Target, an ANTAR domain-containing protein from Mycobacteriaceae: MTTPSRREDPSSRRMIDLATGMLMGLRGCSERDAFDDLVKAVHETGIGPAALATALVHLVGGERDGVPHQTEAALVWGHLLPARVASAAVAE

Starting binder, a nanobody (VHH): QLQLVESGGGLVQAGGSMRLSCAASGSVTDDFAGWHRQAPGKQRELVAAIFDGRTYYDDSVKGRFTISRDNTKNTVYLQMNSLKVEDTAVYYCARIVEGGGSSLYWGQGTQVTVSS

Co-folded model of the target and the binder:
């Protein structure tokens, strides 16, 4: 689990920036479009941008358990992920 | 605990302007705030959001609506100009509480009605 945020937590901004960069790469889009994608996902799921960004970062990085909202992130962005990330969770 | 109070809605003629306000009564630092709307029989949709000084607008409102934040009053505004009948909806303020959970908190909604 990630540590709790407080004040203008740099780790929350870091996660959002990482997720934005990942979406830019996954979709081949601008930073603005990637940020909009994250905002729309917040709307669709009801989950805050820092938490949802963290879930995406862990999902892309191959982290397979223990993160809140991983299922919701997978529902939103799972279709963009490389097959090896998804199949590694199952074990060959 | 966070409470959101929306105000500023009502009836306005097409082409008119209106400003919505969303004041938070709790002591929170958040970086995400947004306005959503729901017209009768339709799904709730994101209209505008502000995060870390960056803004989002739905294509249907871009150039007409402006979201802004006054951190000294812990209040988020939606300035709506050149209103159209299709902007008629219940508008909801949404904000996120950092550090306690990553849940989006919703206001009660305020009706905006645009007559032609």
């Amino acid at each position: 689990m990630t540590t709790p945020s407080r004040r203008e937590d740099p780790s929350s901004r870091r996660m959002i920036d990482l997720a934005t960069g990942m979406l830019m790469g996954l979709r081949g889009c601008s930073e603005r479009d990637a940020f909009d994608d994250l905002v729309k996902a917040v709307h669709e799921t009801g989950i805050g941008p820092a938490a949802l960004a963290t879930a995406l970062v862990h999902l892309v990085g191959g982290e397979r358990d223990g993160v809140p909202h991983q299922t919701e992130a997978a529902l939103v962005w799972g279709h963009l992920l490389p097959a090896r990330v998804a199949s590694a969770a199952v074990a060959e | 605990q966070l409470q959101l109070v929306e105000s500023g809605g009502g009836l306005v003629q097409a082409g008119g302007s209106m400003r919505l306000s969303c004041a938070a009564s709790g002591s929170v630092t958040d970086d995400f705030a947004g306005w959503h709307r729901q017209a009768p029989g339709k799904q709730r949709e994101l209209v505008a959001a502000i995060f870390d000084g960056r803004t989002y607008y739905d294509d249907s409102v871009k150039g007409r609506f402006t979201i802004s934040r006054d951190n000294t009053k812990n209040t988020v505004y939606l300035q709506m100009n050149s209103l159209k009948v299709e902007d008629t909806a219940v508008y909801y303020c949404a904000r996120i509480v950092e550090g306690g959970g990553s849940s989006l908190y919703w206001g009660q909604g305020t009706q905006v009605t645009v007559s032609s």

The site is mostly helical. Target residues E31 to H43 form a helical face on which nonpolar F35, V39 and V42 lie among charged side chains. A short loop, G46 to G48, leads into another helix at P49, A50 and A51, and the target's N-terminal region adds R6, R7 and R13. Numbering is sequential along each chain and follows no antibody scheme. All structures here are modeled, so every effect on binding is a prediction and not a measurement. Each mutant is compared with its parent, the best design up to that point.

The replacement D31->R, in CDR1 of the starting binder, is expected to hurt. Binder D31 lies near target E8, so reversing its charge could in principle relieve a repulsion. The mutant cannot be placed reliably on the target, however, and there are no new contacts to explain the result.

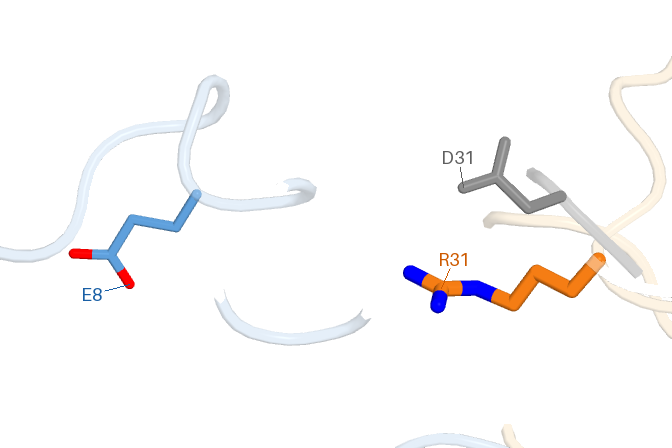
Binder D31->R beside target E8, with the old side chain in gray, the new one in orange and the target residue in blue. Throughout, dashed lines are the polar contacts of just the one model drawn; only those that persist from model to model count as bonds in the text.

F32->V/Y56->G, spanning CDR1 and CDR2, is also expected to hurt. In the parent, F32 rests against target V39, V42 and P49, while Y56 covers target D36, V39 and K40. With both rings gone, no dependable binding arrangement emerges. Lost packing is a likely cause, though the share of each replacement is unknown.

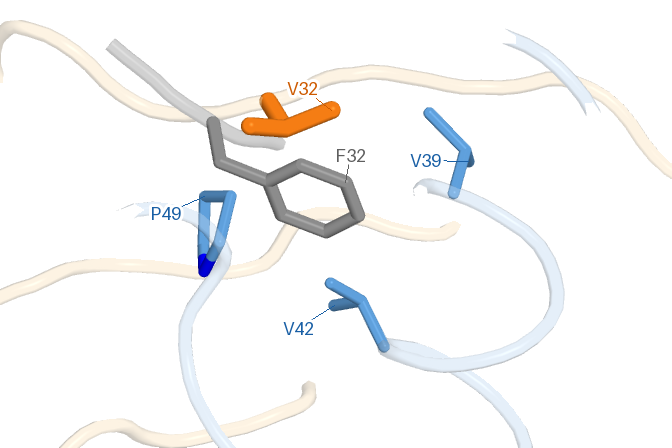
The binder replacement F32->V with target V39, V42 and P49.

In CDR3, S102->L is predicted to hurt. The serine only brushes target G46, I47, G48 and A51, and the leucine mutant has no well-defined position on the target. There may be too little room for a bulky side chain beside this loop. The starting design remains the parent.

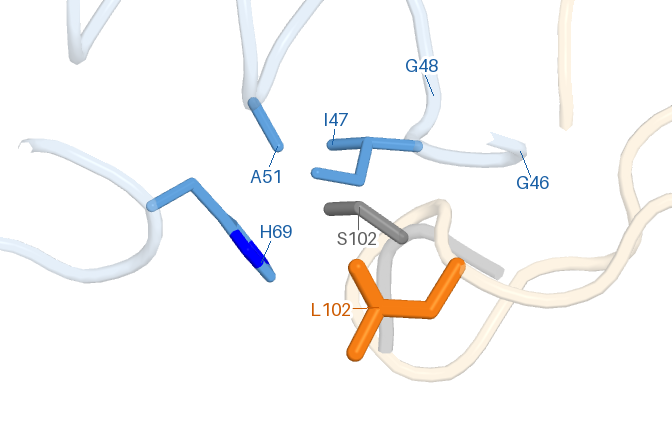
Binder S102->L with target G46, I47, G48, A51 and H69.

I96->V, also in CDR3, is expected to help greatly. The isoleucine packs against target G48, whereas valine, one carbon smaller, just grazes G48 and P49. Nearby, binder L104 now reaches target V42 and binder S102 forms a hydrogen bond with target H69, although binder F32 loses target V39. The smaller side chain plausibly lets the rest of CDR3 settle against the surface. This mutant becomes the parent.

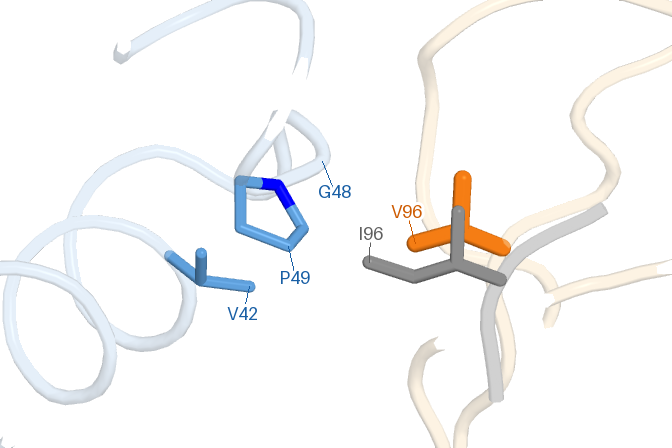
Binder I96->V with target V42, G48 and P49.

The CDR2 pair A49->V/F51->W is expected to hurt. At binder position 49, valine turns a glancing contact with target V39 into real packing. At position 51, tryptophan keeps the phenylalanine's contacts with target I16 and F35 but trades P49 for L38. The hydrogen bond from binder S102 to target H69 disappears. The combined bulk may disturb how the binder sits, but neither replacement can be blamed alone.

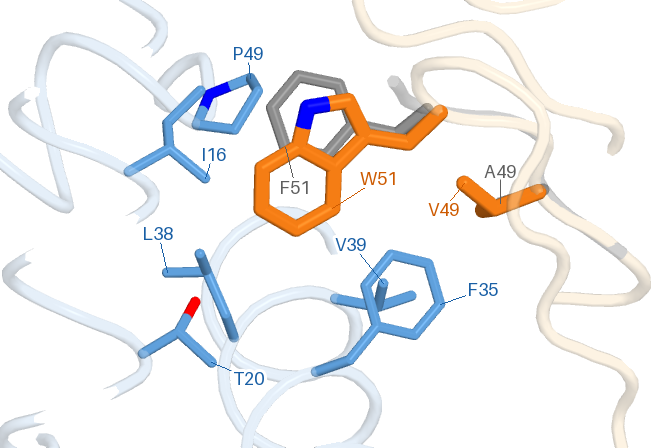
Binder A49->V/F51->W among target I16, T20, F35, L38, V39 and P49.

Little change is expected from F32->Y in CDR1. Tyrosine lies against target V42 and P49 just as phenylalanine does, which suggests that the added hydroxyl is tolerated without contributing much. Binder S102 again loses its bond to target H69, here at no evident cost, so that bond is probably of minor importance. The parent keeps F32.

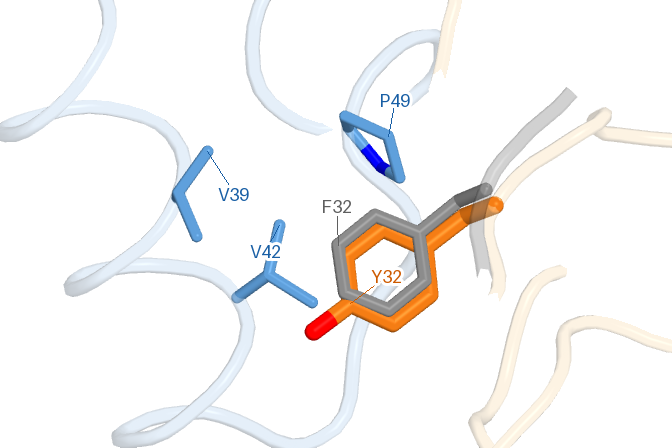
Binder F32->Y with target V39, V42 and P49.

At the same position, F32->D is expected to hurt. Aspartate gives up the ring's packing against target V42 and P49 and forms a salt bridge with target R6. The binder shifts, bringing its D52 against target R7 and its E98 against target R6, while its S102 loses both a backbone hydrogen bond with target G48 and the bond to H69. The added negative charge may draw the binder toward the arginines at the expense of its fit elsewhere.

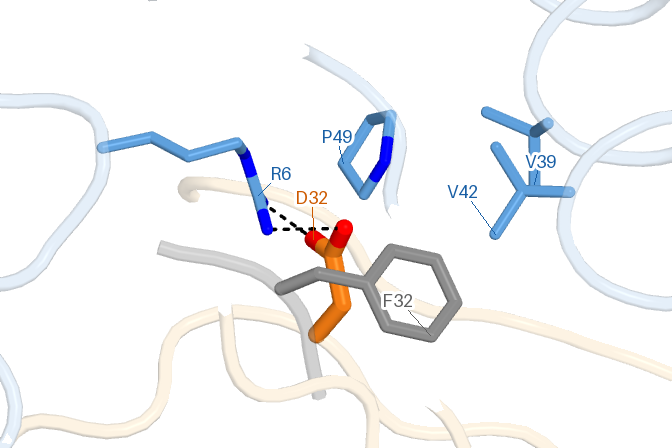
Binder F32->D with target R6, V39, V42 and P49.

Together, F32->N/F51->L, in CDR1 and CDR2, are expected to help. Asparagine retains the contact with target P49 but lets go of V42. Leucine gives up target I16, keeps F35 and P49, and adds V39 and V42, thereby spanning the nonpolar face of the helix. As the binder shifts, its V96 meets target V42, and its E98 lies against target G48 and hydrogen-bonds to the backbone of A50. Binder S102 loses its bonds to target G48 and H69, and binder L104 leaves target V42. The new packing and backbone bonding appear to outweigh these losses, though the credit cannot be divided between the replacements. Both are carried forward in the new parent.

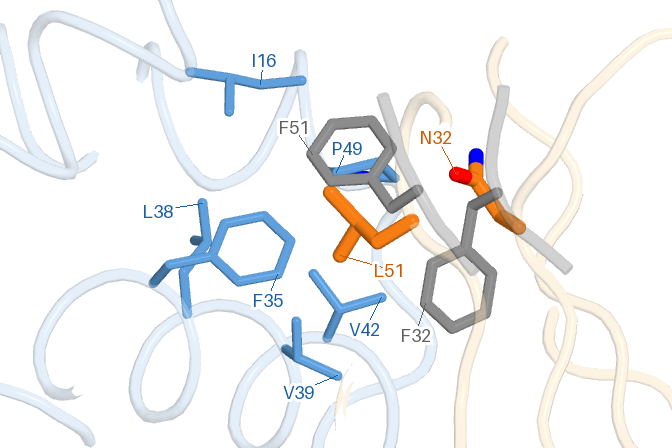
Binder F32->N/F51->L among target I16, F35, L38, V39, V42 and P49.

E98->Y, in CDR3, is expected to hurt badly. The parent's glutamate rests on target G48 and A50 and hydrogen-bonds to the backbone of A50 and A51. These residues lie at the start of a helix, where exposed backbone NH groups generally suit a carboxylate. Tyrosine packs against target R6, I16, P49 and A50 but makes neither bond, and binder L51 loses target V42. Broader contact seems a poor substitute for this specific polar fit.

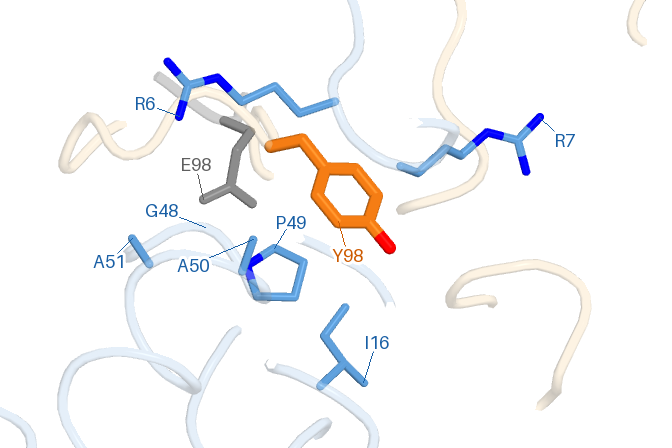
Binder E98->Y with target R6, R7, I16 and G48 to A51.

E98->R is likewise predicted to hurt severely. Arginine forfeits the backbone bonds to target A50 and A51 and only skims target R6, R7 and S12, while binder S102 comes away from target I47. An arginine side chain cannot accept those hydrogen bonds, and it brings positive charge to a region that is already basic. The loss it shares with tyrosine points to the carboxylate as the important feature.

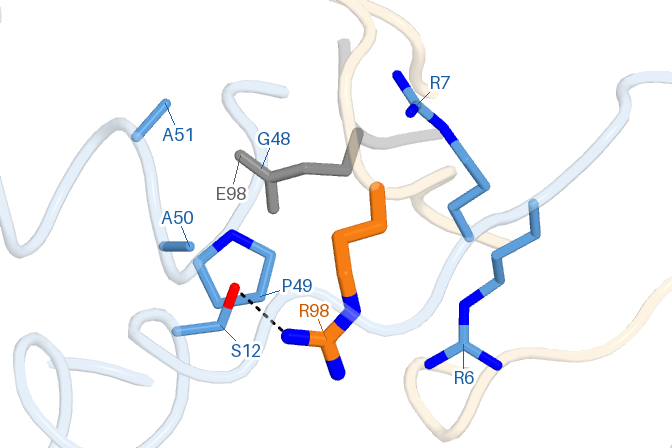
Binder E98->R with target R6, R7, S12 and G48 to A51.

In CDR2, Y56->N is expected to hurt a great deal. The tyrosine lies across target D36, V39 and K40, whereas asparagine reaches only D36, to which it also forms a hydrogen bond. Binder E98 gains contact with target P49, but binder L51 loses target V42. The new bond apparently cannot make up for a broad ring lying along the helix.

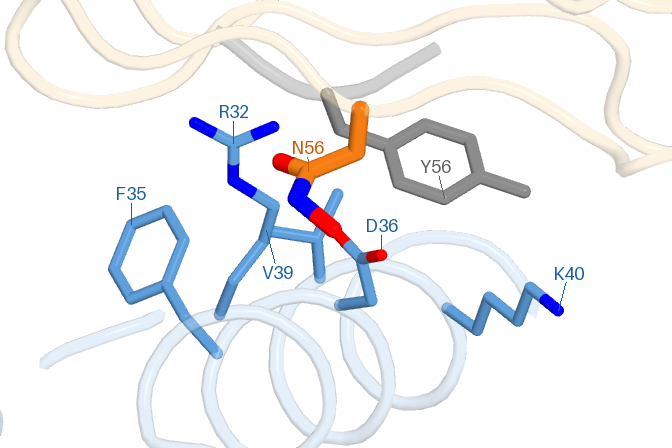
Binder Y56->N with target R32, F35, D36, V39 and K40.

The neighboring replacement T55->W is expected neither to help nor to hurt appreciably. This CDR2 position hydrogen-bonds to target R32 through its backbone both before and after the change, and the large indole adds no contact. That probably explains why the side chain matters so little. T55 stays in the parent.

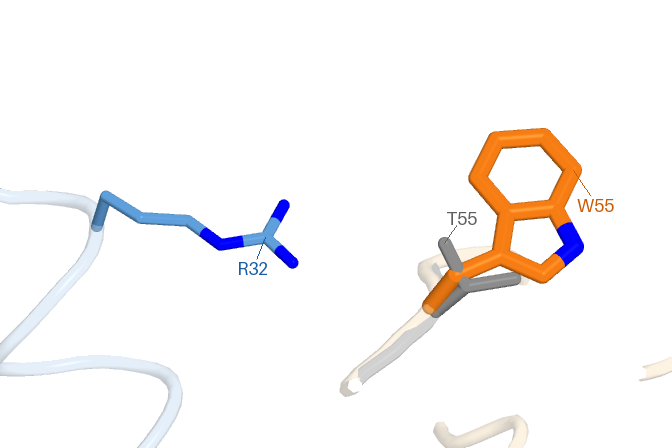
Binder T55->W beside target R32.

The double CDR2 mutant L51->T/R54->Y is predicted to hurt binding severely. Leucine's packing across target F35, V39, V42 and P49 shrinks to P49 alone with the shorter, more polar threonine. At binder position 54, tyrosine keeps the contact with target F35 and removes a positive charge near target R32, but sacrifices the salt bridge with target E31. The binder moves, and its framework residue H36 loses a hydrogen bond to target H43. Either replacement, or both, could be responsible.

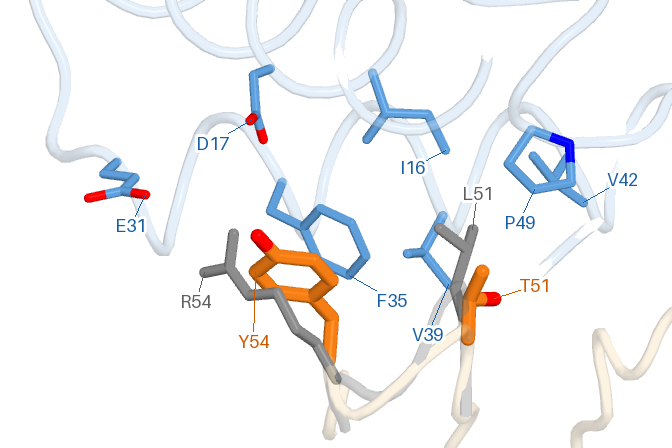
Binder L51->T/R54->Y among target I16, D17, E31, F35, V39, V42 and P49.

A33->P, in CDR1, is expected to help. Alanine and proline both make only marginal contact with target H43, and the differences appear elsewhere. Binder D30 now packs against target R6, binder V96 gains target H43 and I47, and binder D52 no longer sits near the like charge of target E8. Proline restricts the backbone, so it may act by holding CDR1 in a shape that seats the binder better. This mutant becomes the parent.

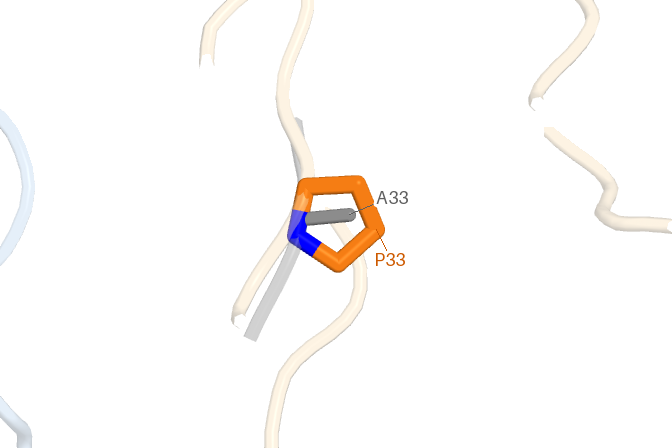
Binder A33->P, with no target residue close enough to be drawn.

At the next CDR1 position, G34->L is expected to hurt greatly. Glycine lies just within reach of target H43, while leucine finds no consistent partner on the target. Binder D52 picks up target I16, but binder D30 loses target R6 and binder V96 loses target H43. A bulky side chain here probably displaces neighboring parts of the binder.

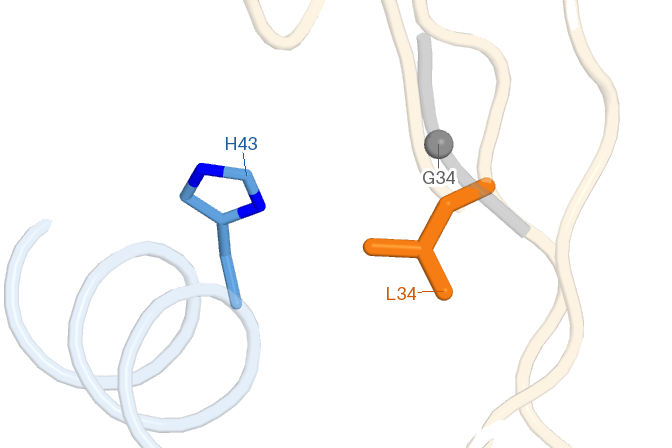
Binder G34->L beside target H43.

Made in the parent that carries P33, the CDR3 replacement E98->R is again expected to hurt badly. The glutamate it removes still packs against target G48 and A50 and bonds to the backbone of A50 and A51. This time the mutant yields no trustworthy complex, so its contacts cannot be described, but the outcome is consistent with a need for the carboxylate.

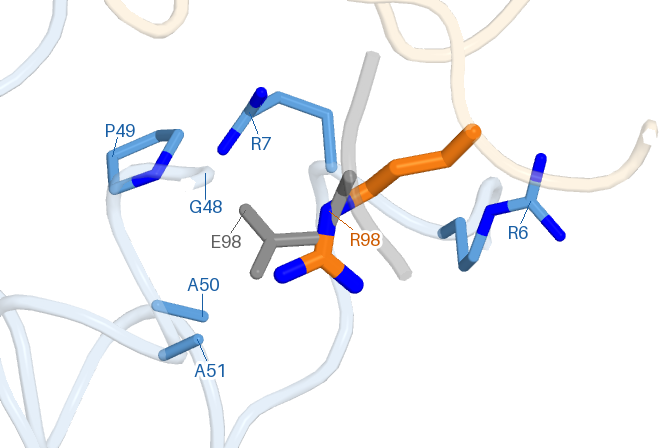
Binder E98->R, laid onto the parent's pose, with target R6, R7 and G48 to A51.

Y56->F, in CDR2, leaves predicted binding about the same. Phenylalanine covers target D36, V39 and K40 as tyrosine does. Set beside the asparagine mutant, this suggests that the ring does the work and the hydroxyl is dispensable. The parent keeps Y56.

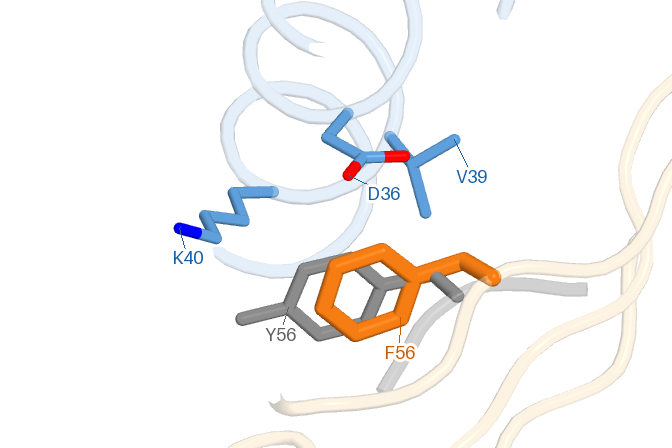
Binder Y56->F with target D36, V39 and K40.

The best design overall carries F32->N/A33->P/F51->L/I96->V. Its interface is modeled with confidence, and it is predicted to bind far better than the starting nanobody.

Final binder: QLQLVESGGGLVQAGGSMRLSCAASGSVTDDNPGWHRQAPGKQRELVAAILDGRTYYDDSVKGRFTISRDNTKNTVYLQMNSLKVEDTAVYYCARVVEGGGSSLYWGQGTQVTVSS

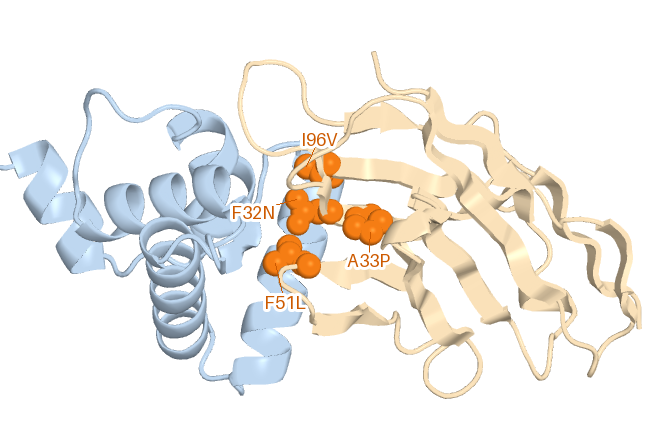
The whole final complex, with the target in pale blue, the binder in pale orange and the side chains that differ from the start as orange spheres.

The predictions favor a binder that covers the nonpolar face of the target's E31 to H43 helix and satisfies the exposed backbone at the start of the next. That means an aromatic ring, tyrosine or phenylalanine, at binder position 56 over target D36, V39 and K40, and glutamate at binder position 98 against target A50 and A51. Beside the target's loop, valine is strongly preferred to isoleucine at binder position 96. Binder L51, favored in combination with N32, spans target F35, V39, V42 and P49, while binder P33 and G34 appear to support the fit indirectly. Around this core, the final model pairs binder D30 with target R6 and R7, binder R54 with target E31, and binder H36 with target H43, although no mutant isolates their contributions.

The predictions disfavor replacing the binder's carboxylate at 98, removing its ring at 56, or introducing leucine at 34 or 102, arginine at 31 or aspartate at 32. They also disfavor the pairs A49->V/F51->W and L51->T/R54->Y. In these models, a new salt bridge, hydrogen bond or larger side chain is not worth having if it costs the binder its packing along the helix or its bonds to the target's backbone.